Scientist: The target is PH0883, an iron-sulfur cluster assembly protein of the SufBD family from Pyrococcus horikoshii.

Its sequence is: MLLNGEDGSMTIKINHVKEYEALVEIYKKEGLDTSLFGNRIAAIIISGDKIIGLNSVPGVKIRGEEVENGVKADIEIADNVKLPFPIHLCTGYLRSEGYQKVIFNIKIGKNSIVKFTSHCIFPYAKDFSHEALTSIKVGENSWVSYEDEHIHGEGVRMISKTEIELNKNARYTGKFSLTKHRAKELKLEMIANLGERSVLELESKVKAVKDDSVEVREVAYLKGAYSRANLKSTVIAFDEARANVVNEAYGFGDYAKGHVECHEIVKGNADVQTVPLLRVKNDKAELTHEASIGRINEAQLMQLMAKGLTDEEATELIIRGLLGEY

The starting binder is a nanobody: EVQLVESGGGLVQPGGSLTLSCAASGFTFSKYVLGWYRQAPGKKRELVAGITNGGTTVRMDSVEGRFTISRDNAKNSVYLQMNSLRAEDTAVYYCAAKIWWKSNWDYWGQGTLVTVSS

This is the structural model for those sequences.
Amino acid sequence: MLLNGEDGSMTIKINHVKEYEALVEIYKKEGLDTSLFGNRIAAIIISGDKIIGLNSVPGVKIRGEEVENGVKADIEIADNVKLPFPIHLCTGYLRSEGYQKVIFNIKIGKNSIVKFTSHCIFPYAKDFSHEALTSIKVGENSWVSYEDEHIHGEGVRMISKTEIELNKNARYTGKFSLTKHRAKELKLEMIANLGERSVLELESKVKAVKDDSVEVREVAYLKGAYSRANLKSTVIAFDEARANVVNEAYGFGDYAKGHVECHEIVKGNADVQTVPLLRVKNDKAELTHEASIGRINEAQLMQLMAKGLTDEEATELIIRGLLGEY
Amino acid sequence: EVQLVESGGGLVQPGGSLTLSCAASGFTFSKYVLGWYRQAPGKKRELVAGITNGGTTVRMDSVEGRFTISRDNAKNSVYLQMNSLRAEDTAVYYCAAKIWWKSNWDYWGQGTLVTVSS
Repeated sequence: MLLNGEDGSMTIKINHVKEYEALVEIYKKEGLDTSLFGNRIAAIIISGDKIIGLNSVPGVKIRGEEVENGVKADIEIADNVKLPFPIHLCTGYLRSEGYQKVIFNIKIGKNSIVKFTSHCIFPYAKDFSHEALTSIKVGENSWVSYEDEHIHGEGVRMISKTEIELNKNARYTGKFSLTKHRAKELKLEMIANLGERSVLELESKVKAVKDDSVEVREVAYLKGAYSRANLKSTVIAFDEARANVVNEAYGFGDYAKGHVECHEIVKGNADVQTVPLLRVKNDKAELTHEASIGRINEAQLMQLMAKGLTDEEATELIIRGLLGEY
Repeated sequence: EVQLVESGGGLVQPGGSLTLSCAASGFTFSKYVLGWYRQAPGKKRELVAGITNGGTTVRMDSVEGRFTISRDNAKNSVYLQMNSLRAEDTAVYYCAAKIWWKSNWDYWGQGTLVTVSS
């Protein structure tokens, strides 16, 4: 039984203590922030199809429902809420095989500033499918950041679909990174609708190795006047990996400005494809696209290694050079 | 079964020469990048010289002009010609191979000892 304490204390079901402790230990082992399990943190902690932890704080209401193969959660942030700590969304699956579906419906009220820290924790997965559906609605004048960091085993097939609605003057900054753990099969889709004077910043970075398959689709509908979007996708593909990146921007509002940026780094026999779609529907809107595809030179890599760099250091230096990051 | 077998190590005086050989089996040699690593007692293993599947060579600064790596795809072998040997070249030398499109070295030999001393 999950309880939502009045003082914001974390509520743990008695029958789930071992799973909860296992997740905390994985955070420690992987260098993730364990303070996210603290009493002052609004959080939902999921393992498989069970809610094993739930905490609300003043201004944040979290309700969860256990469903077949997963969890559905509603997260509401009141008006005029400025949180000093992030809201923690932990989605765990500690078995090697199976399926999990998670649905998050997130509403942020007006004039609020909040940060979400989301983790998907699948360290032992060898044959596991994960489906995530997220809806985020951001009220007027609110500023939301959403950071999504993942721990994956070697056999994860992930489909993640996120819909974002930004009201007048709302700002959303989102980051997704899967570069330290195996992508295997990843389909990432993000669709955003931007109201008047709203600002969207999305950044995704994925490393694909071996026979990994990565699909990224990011879409911005700049509907409101003076809306602005910046979408950046970086895909690093080695070995025999395949990646397909589709970036779309639609300029409807007066003086809407959109920029879509795709960077691909290729080594070996990997195959990367980028498809930009820019549609200006208003003669006062401005949409731009920038793309680059670089290839790592094996002899250059070895020259750096012969100068004393590790394989990892030499590779990272070449990647930074190809991306223009100094 | 993949094997890399080094030979040619031994004791040599400063200023002398040695040729190391590495015979490979169990993989399509022409698709592999080859390298010679060395490790002296108490030191990290370091890349001495490398040769790509296309024949481009690299070498560490301290062996420039003294060591030459080469390959013979017909014999599935990679060689390290070491000239003007110095005491600091004393180490166990390892042959390593990786397929050109992968990030990590796939295979390592057992090593051959080179001792440079009076």

Which site are we considering?

Colleague: A largely helical patch near the target's C-terminus, from Ile296 to Glu312, along with Lys267 on a strand and nearby loops. Numbering is sequential along each chain, with no antibody scheme. The structures are computed, so every binding effect is a prediction rather than a measurement.

Scientist: Is the N53R variant predicted to improve on the starting design?

Colleague: Yes, a large predicted improvement. With Asn53 in CDR2, the nanobody has no reliable placement on the target. Arg53 forms a salt bridge and a backbone hydrogen bond with target Glu298, so pairing with that acid plausibly anchors the loop. This becomes the running best.

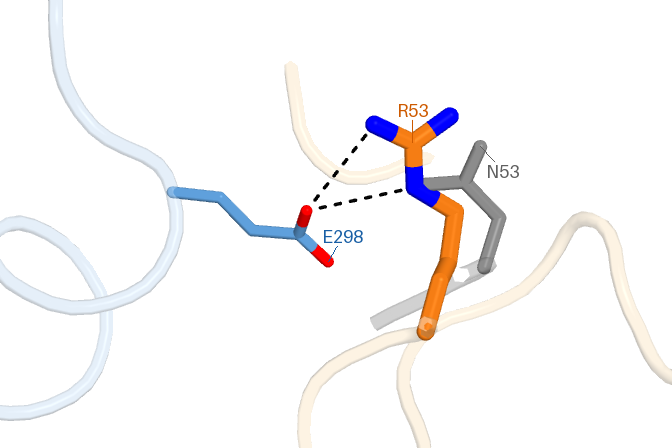
N53R beside target Glu298, with the old side chain gray, the new one orange and the target's residues blue. These views use one predicted model apiece and draw its polar contacts as dashes; the text follows the consensus of the predictions, so the two can differ.

Scientist: Classify the variant with S103N and W105M as affinity-enhancing, affinity-reducing or neutral.

Colleague: Affinity-reducing, by prediction, so neither CDR3 change stays. Asn103 keeps serine's contact with target Asp311 and adds a hydrogen bond to target Lys267. But Trp105 rests against target Met302 and Met305, which Met105 only grazes. Other contacts go too, including binder Asp61's salt bridge to target Lys307. Lost hydrophobic packing may outweigh the new bond, though the changes aren't separated.

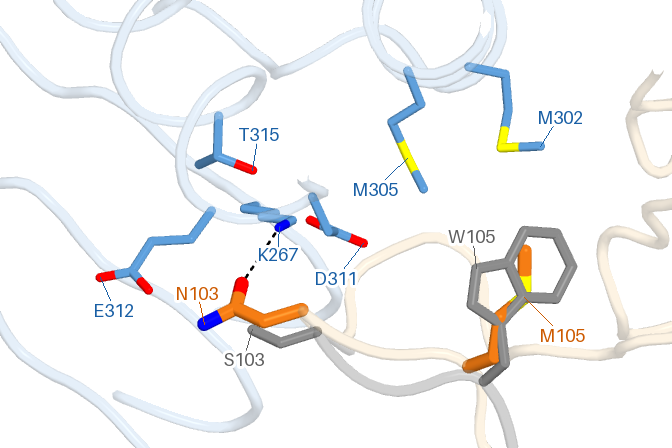
S103N and W105M with target Lys267, Met302, Met305, Asp311 and Glu312.

Scientist: What happens to binding if we go with V58F?

Colleague: Predicted binding is roughly unchanged. In CDR2, Val58 lies against target Met302, Gln303 and Ala306; phenylalanine trades Ala306 for Ala299. Meanwhile binder Thr52 and Thr56 lose target Ala299, and binder Leu47 loses target Ala306. The ring seems merely to redistribute the packing. Val58 stays.

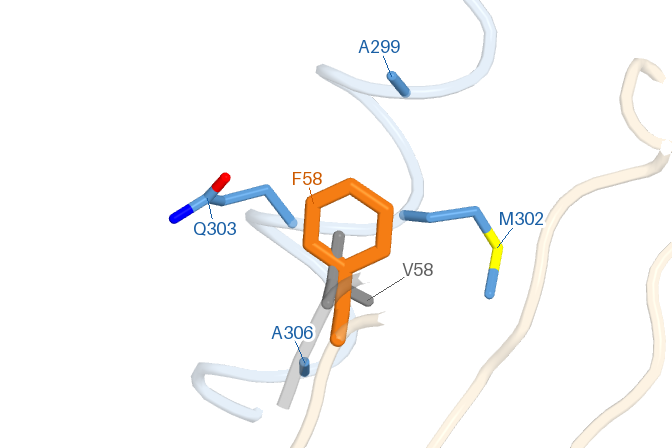
V58F with target Ala299, Met302, Gln303 and Ala306.

Scientist: Briefly, what is the expected effect of V33S with T52H?

Colleague: They are expected to diminish binding greatly. Val33 in CDR1 contacts target Glu298 and Met302, and Thr52 in CDR2 contacts target Glu298 and Ala299. After the changes, no convincing complex emerges. Serine offers less packing surface and histidine may crowd the helix, so either could be responsible. Both are dropped.

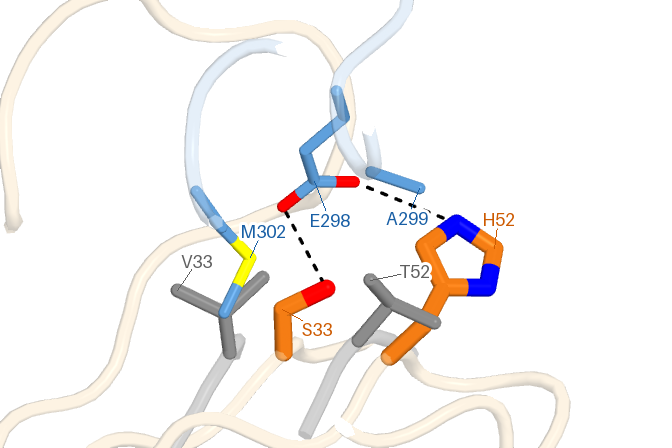
V33S and T52H with target Glu298, Ala299 and Met302.

Scientist: Is V33T with K102R predicted to improve on the running best?

Colleague: Yes, a slight predicted improvement, and both carry forward. Threonine is branched like valine and keeps the contact with target Met302, while its hydroxyl allows a hydrogen bond to target Glu298. In CDR3, Arg102 only brushes target Asp311, as lysine did. The hydrogen bond is a plausible explanation, but neither change is isolated.

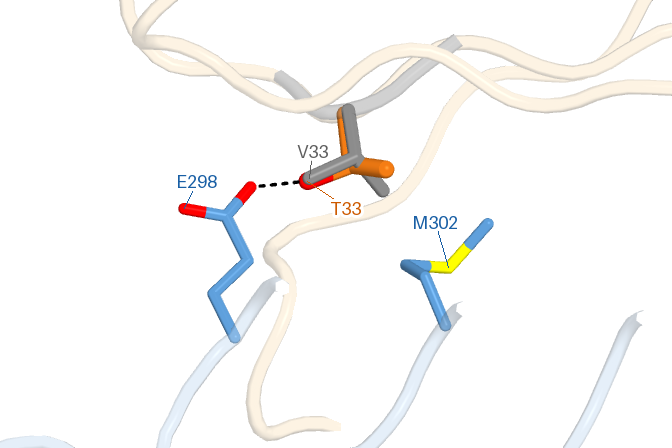
V33T with target Glu298 and Met302.

Scientist: How would you classify the effect of W100H with W101Y on affinity?

Colleague: Strongly affinity-reducing in the prediction, so the pair is rejected. In CDR3, Trp100 spans target Lys267, Ile296, Asn297, Glu298 and Leu301. Its neighbor Trp101 covers target Asp239 and Lys267 through Asn269, with a backbone hydrogen bond to Lys267. The variant can't be placed with confidence. Smaller rings may leave this surface poorly covered, though this variant alone can't say which matters.

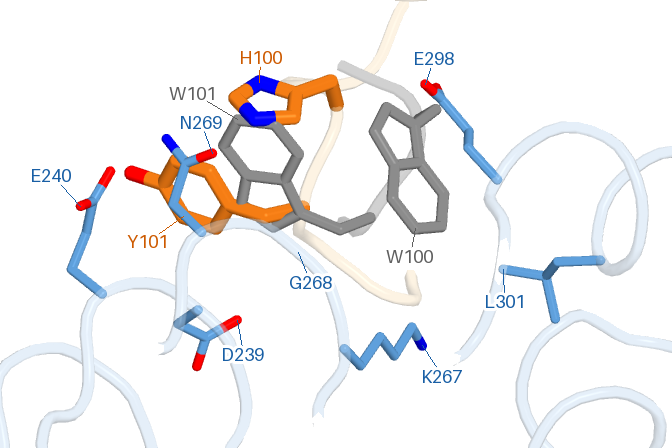
W100H and W101Y with target residues including Asp239, Lys267, Glu298 and Leu301.

Scientist: What happens to binding with T56Y?

Colleague: Very little, as modelled. Thr56 in CDR2 touches target Ala299; tyrosine keeps that and hydrogen-bonds to target Gln303. Binder Trp101 also gains a hydrogen bond to target Asp239. However, binder Thr52 loses target Ala299, and binder Asp61 loses its salt bridge to target Lys307. Gains and losses may cancel, and Thr56 stays.

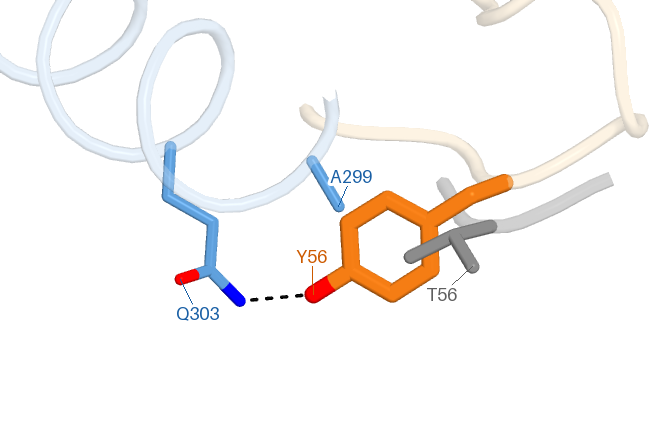
T56Y with target Ala299 and Gln303.

Scientist: In short, what should we expect from T33V with T52D?

Colleague: Much weaker predicted binding, so neither is kept. Binder Thr33 hydrogen-bonds to target Glu298 and binder Thr52 sits against that same acid, whereas the variant has no dependable docking. Valine served at position 33 in an earlier running best, so I suspect the aspartate, whose negative charge could repel the glutamate.

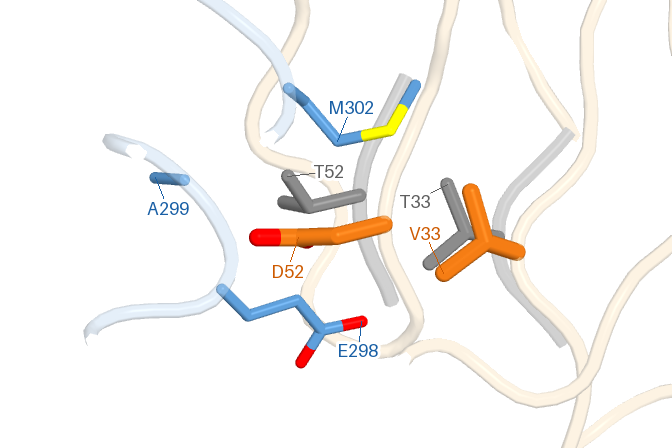
T33V and T52D with target Glu298, Ala299 and Met302.

Scientist: Is T33V with W100M predicted to beat the running best?

Colleague: No, it is a large predicted step backward, and both are discarded. The binding geometry becomes uncertain. Valine lacks Thr33's hydroxyl, and flexible methionine probably can't reproduce Trp100's broad contact around target Ile296 and Leu301. Since valine was tolerated earlier, losing the tryptophan is the likelier cause.

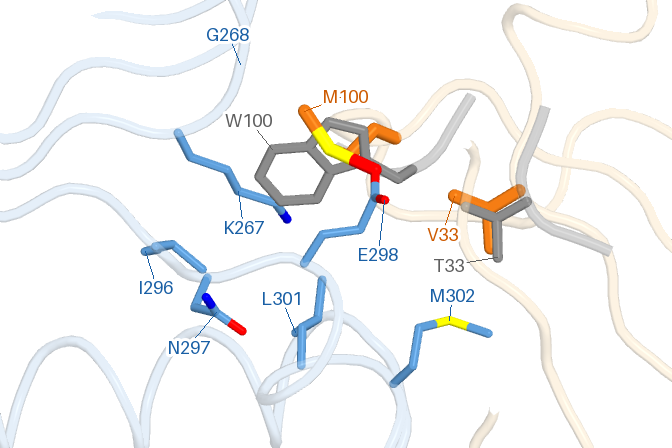
T33V and W100M with target residues including Lys267, Ile296, Glu298, Leu301 and Met302.

Scientist: Classify T33N: affinity-enhancing, affinity-reducing or neutral?

Colleague: Predicted to be sharply affinity-reducing. Asparagine still meets target Met302 but loses threonine's hydrogen bond to target Glu298. Binder Thr52 and Arg53 also lose their packing against that glutamate, and Arg53 its backbone hydrogen bond. New CDR3 contacts with target Lys267 through Asn269 apparently don't compensate. I infer that a compact, branched residue here supports the whole cluster, which would also explain why valine is tolerated. Thr33 stays.

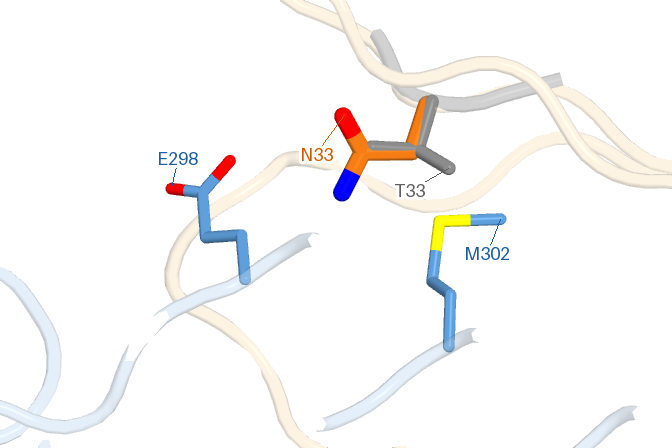
T33N with target Glu298 and Met302.

Scientist: What happens to binding if we take W101Y and S103P?

Colleague: It is predicted to improve, making this the running best. Tyr101 keeps most of tryptophan's contacts, including the backbone hydrogen bond to target Lys267, gives up target Asn269 and hydrogen-bonds to target Glu240. Pro103 loses serine's hydrogen bond to target Glu312 but nestles against both it and Asp311, and may stiffen CDR3. The credit can't be divided. Still, tyrosine's acceptability here points to W100H as the trouble in their earlier pairing.

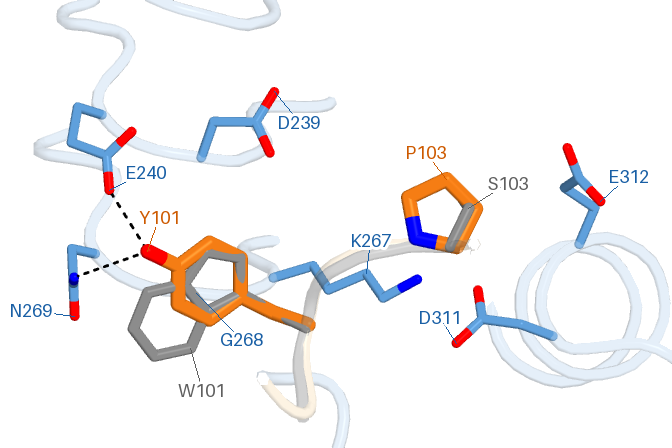
W101Y and S103P with target residues including Glu240, Lys267, Asp311 and Glu312.

Scientist: Briefly, what is the expected effect of T33Y with V58I?

Colleague: They are expected to diminish binding severely, and neither is retained. Binder Thr33 and Val58 both touch target Met302; with their replacements, no trustworthy arrangement appears. Isoleucine is only a little larger than valine, while tyrosine is far bulkier than threonine, so crowding at position 33 is my tentative reading.

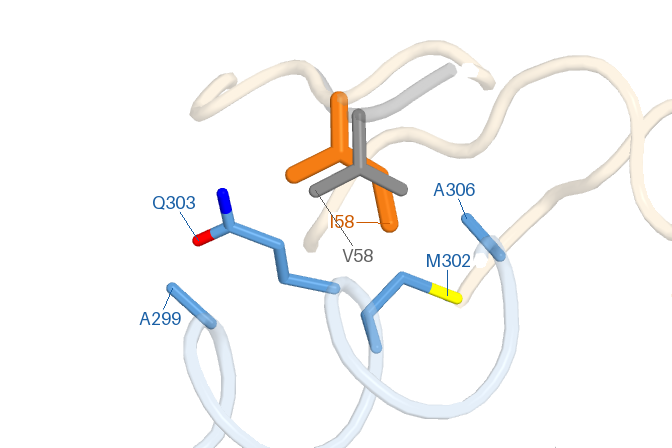
V58I with target Ala299, Met302, Gln303 and Ala306.

Scientist: Is P103R predicted to be an improvement on the running best?

Colleague: No, the predictions are roughly equal. Arginine exchanges proline's packing against target Asp311 and Glu312 for a salt bridge to Glu312. Desolvating and ordering a long charged chain may offset the attraction. Pro103 stays.

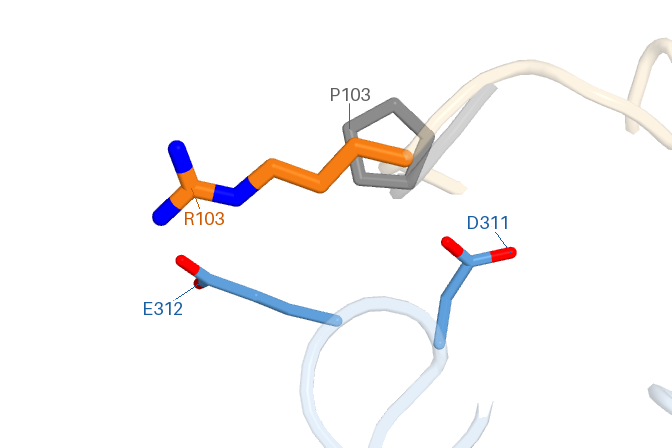
P103R with target Asp311 and Glu312.

Scientist: How would you classify V58Y with P103T?

Colleague: Slightly affinity-reducing, as computed, so the running best stands. Tyr58 shifts from target Ala306 to Ala299, and binder Leu47, Thr52 and Thr56 lose contacts, just as with phenylalanine. Thr103 only skims target Asp311 and Glu312, where proline fits closely. Either change could explain the small decline.

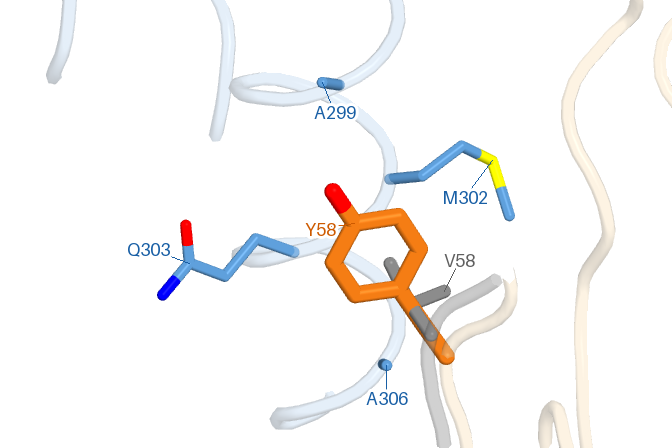
V58Y with target Ala299, Met302, Gln303 and Ala306.

Scientist: Which design is best overall?

Colleague: The one carrying V33T, N53R, W101Y, K102R and S103P. It is predicted to bind far better than the start, with moderate confidence in the modelled interface.

Its sequence is: EVQLVESGGGLVQPGGSLTLSCAASGFTFSKYTLGWYRQAPGKKRELVAGITRGGTTVRMDSVEGRFTISRDNAKNSVYLQMNSLRAEDTAVYYCAAKIWYRPNWDYWGQGTLVTVSS

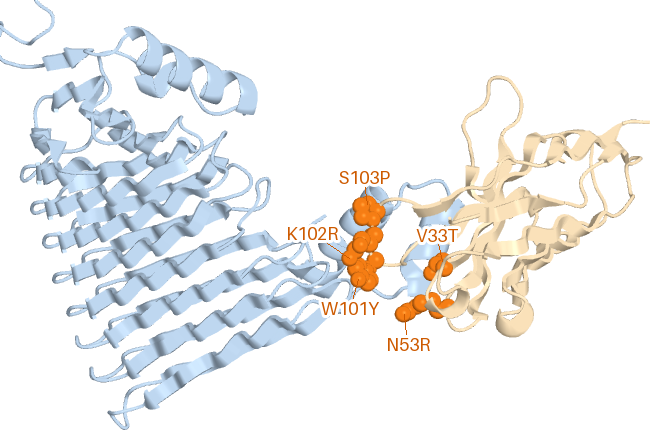
The final complex, with the target pale blue, the binder pale orange and side chains that differ from the start as orange spheres.

Scientist: What does this target want from a binder?

Colleague: The predictions favor a snug cluster around target Glu298: arginine at binder position 53 for charge pairing, with small, branched threonines at 33 and 52. They also favor broad aromatic surfaces, with binder Trp100 against target Ile296 and Leu301, and binder Trp105 against target Met302 and Met305. Binder Val58 and framework Leu47 complete that packing.

Around this core, binder Tyr101 hydrogen-bonds to target Glu240, and binder Pro103 lies against target Asp311 and Glu312, though arginine does about as well there. The final model also has salt bridges from binder Arg102, Lys98 and Asp61 to target Glu240, Asp311 and Lys307, respectively.

The predictions argue against asparagine at binder position 33. From paired changes, and so less certainly, they disfavor serine or tyrosine there, histidine or aspartate at 52, and smaller replacements for Trp100 or Trp105. Aromatic rings at 56 or 58 bring no predicted gain, apparently because their new contacts cost existing ones.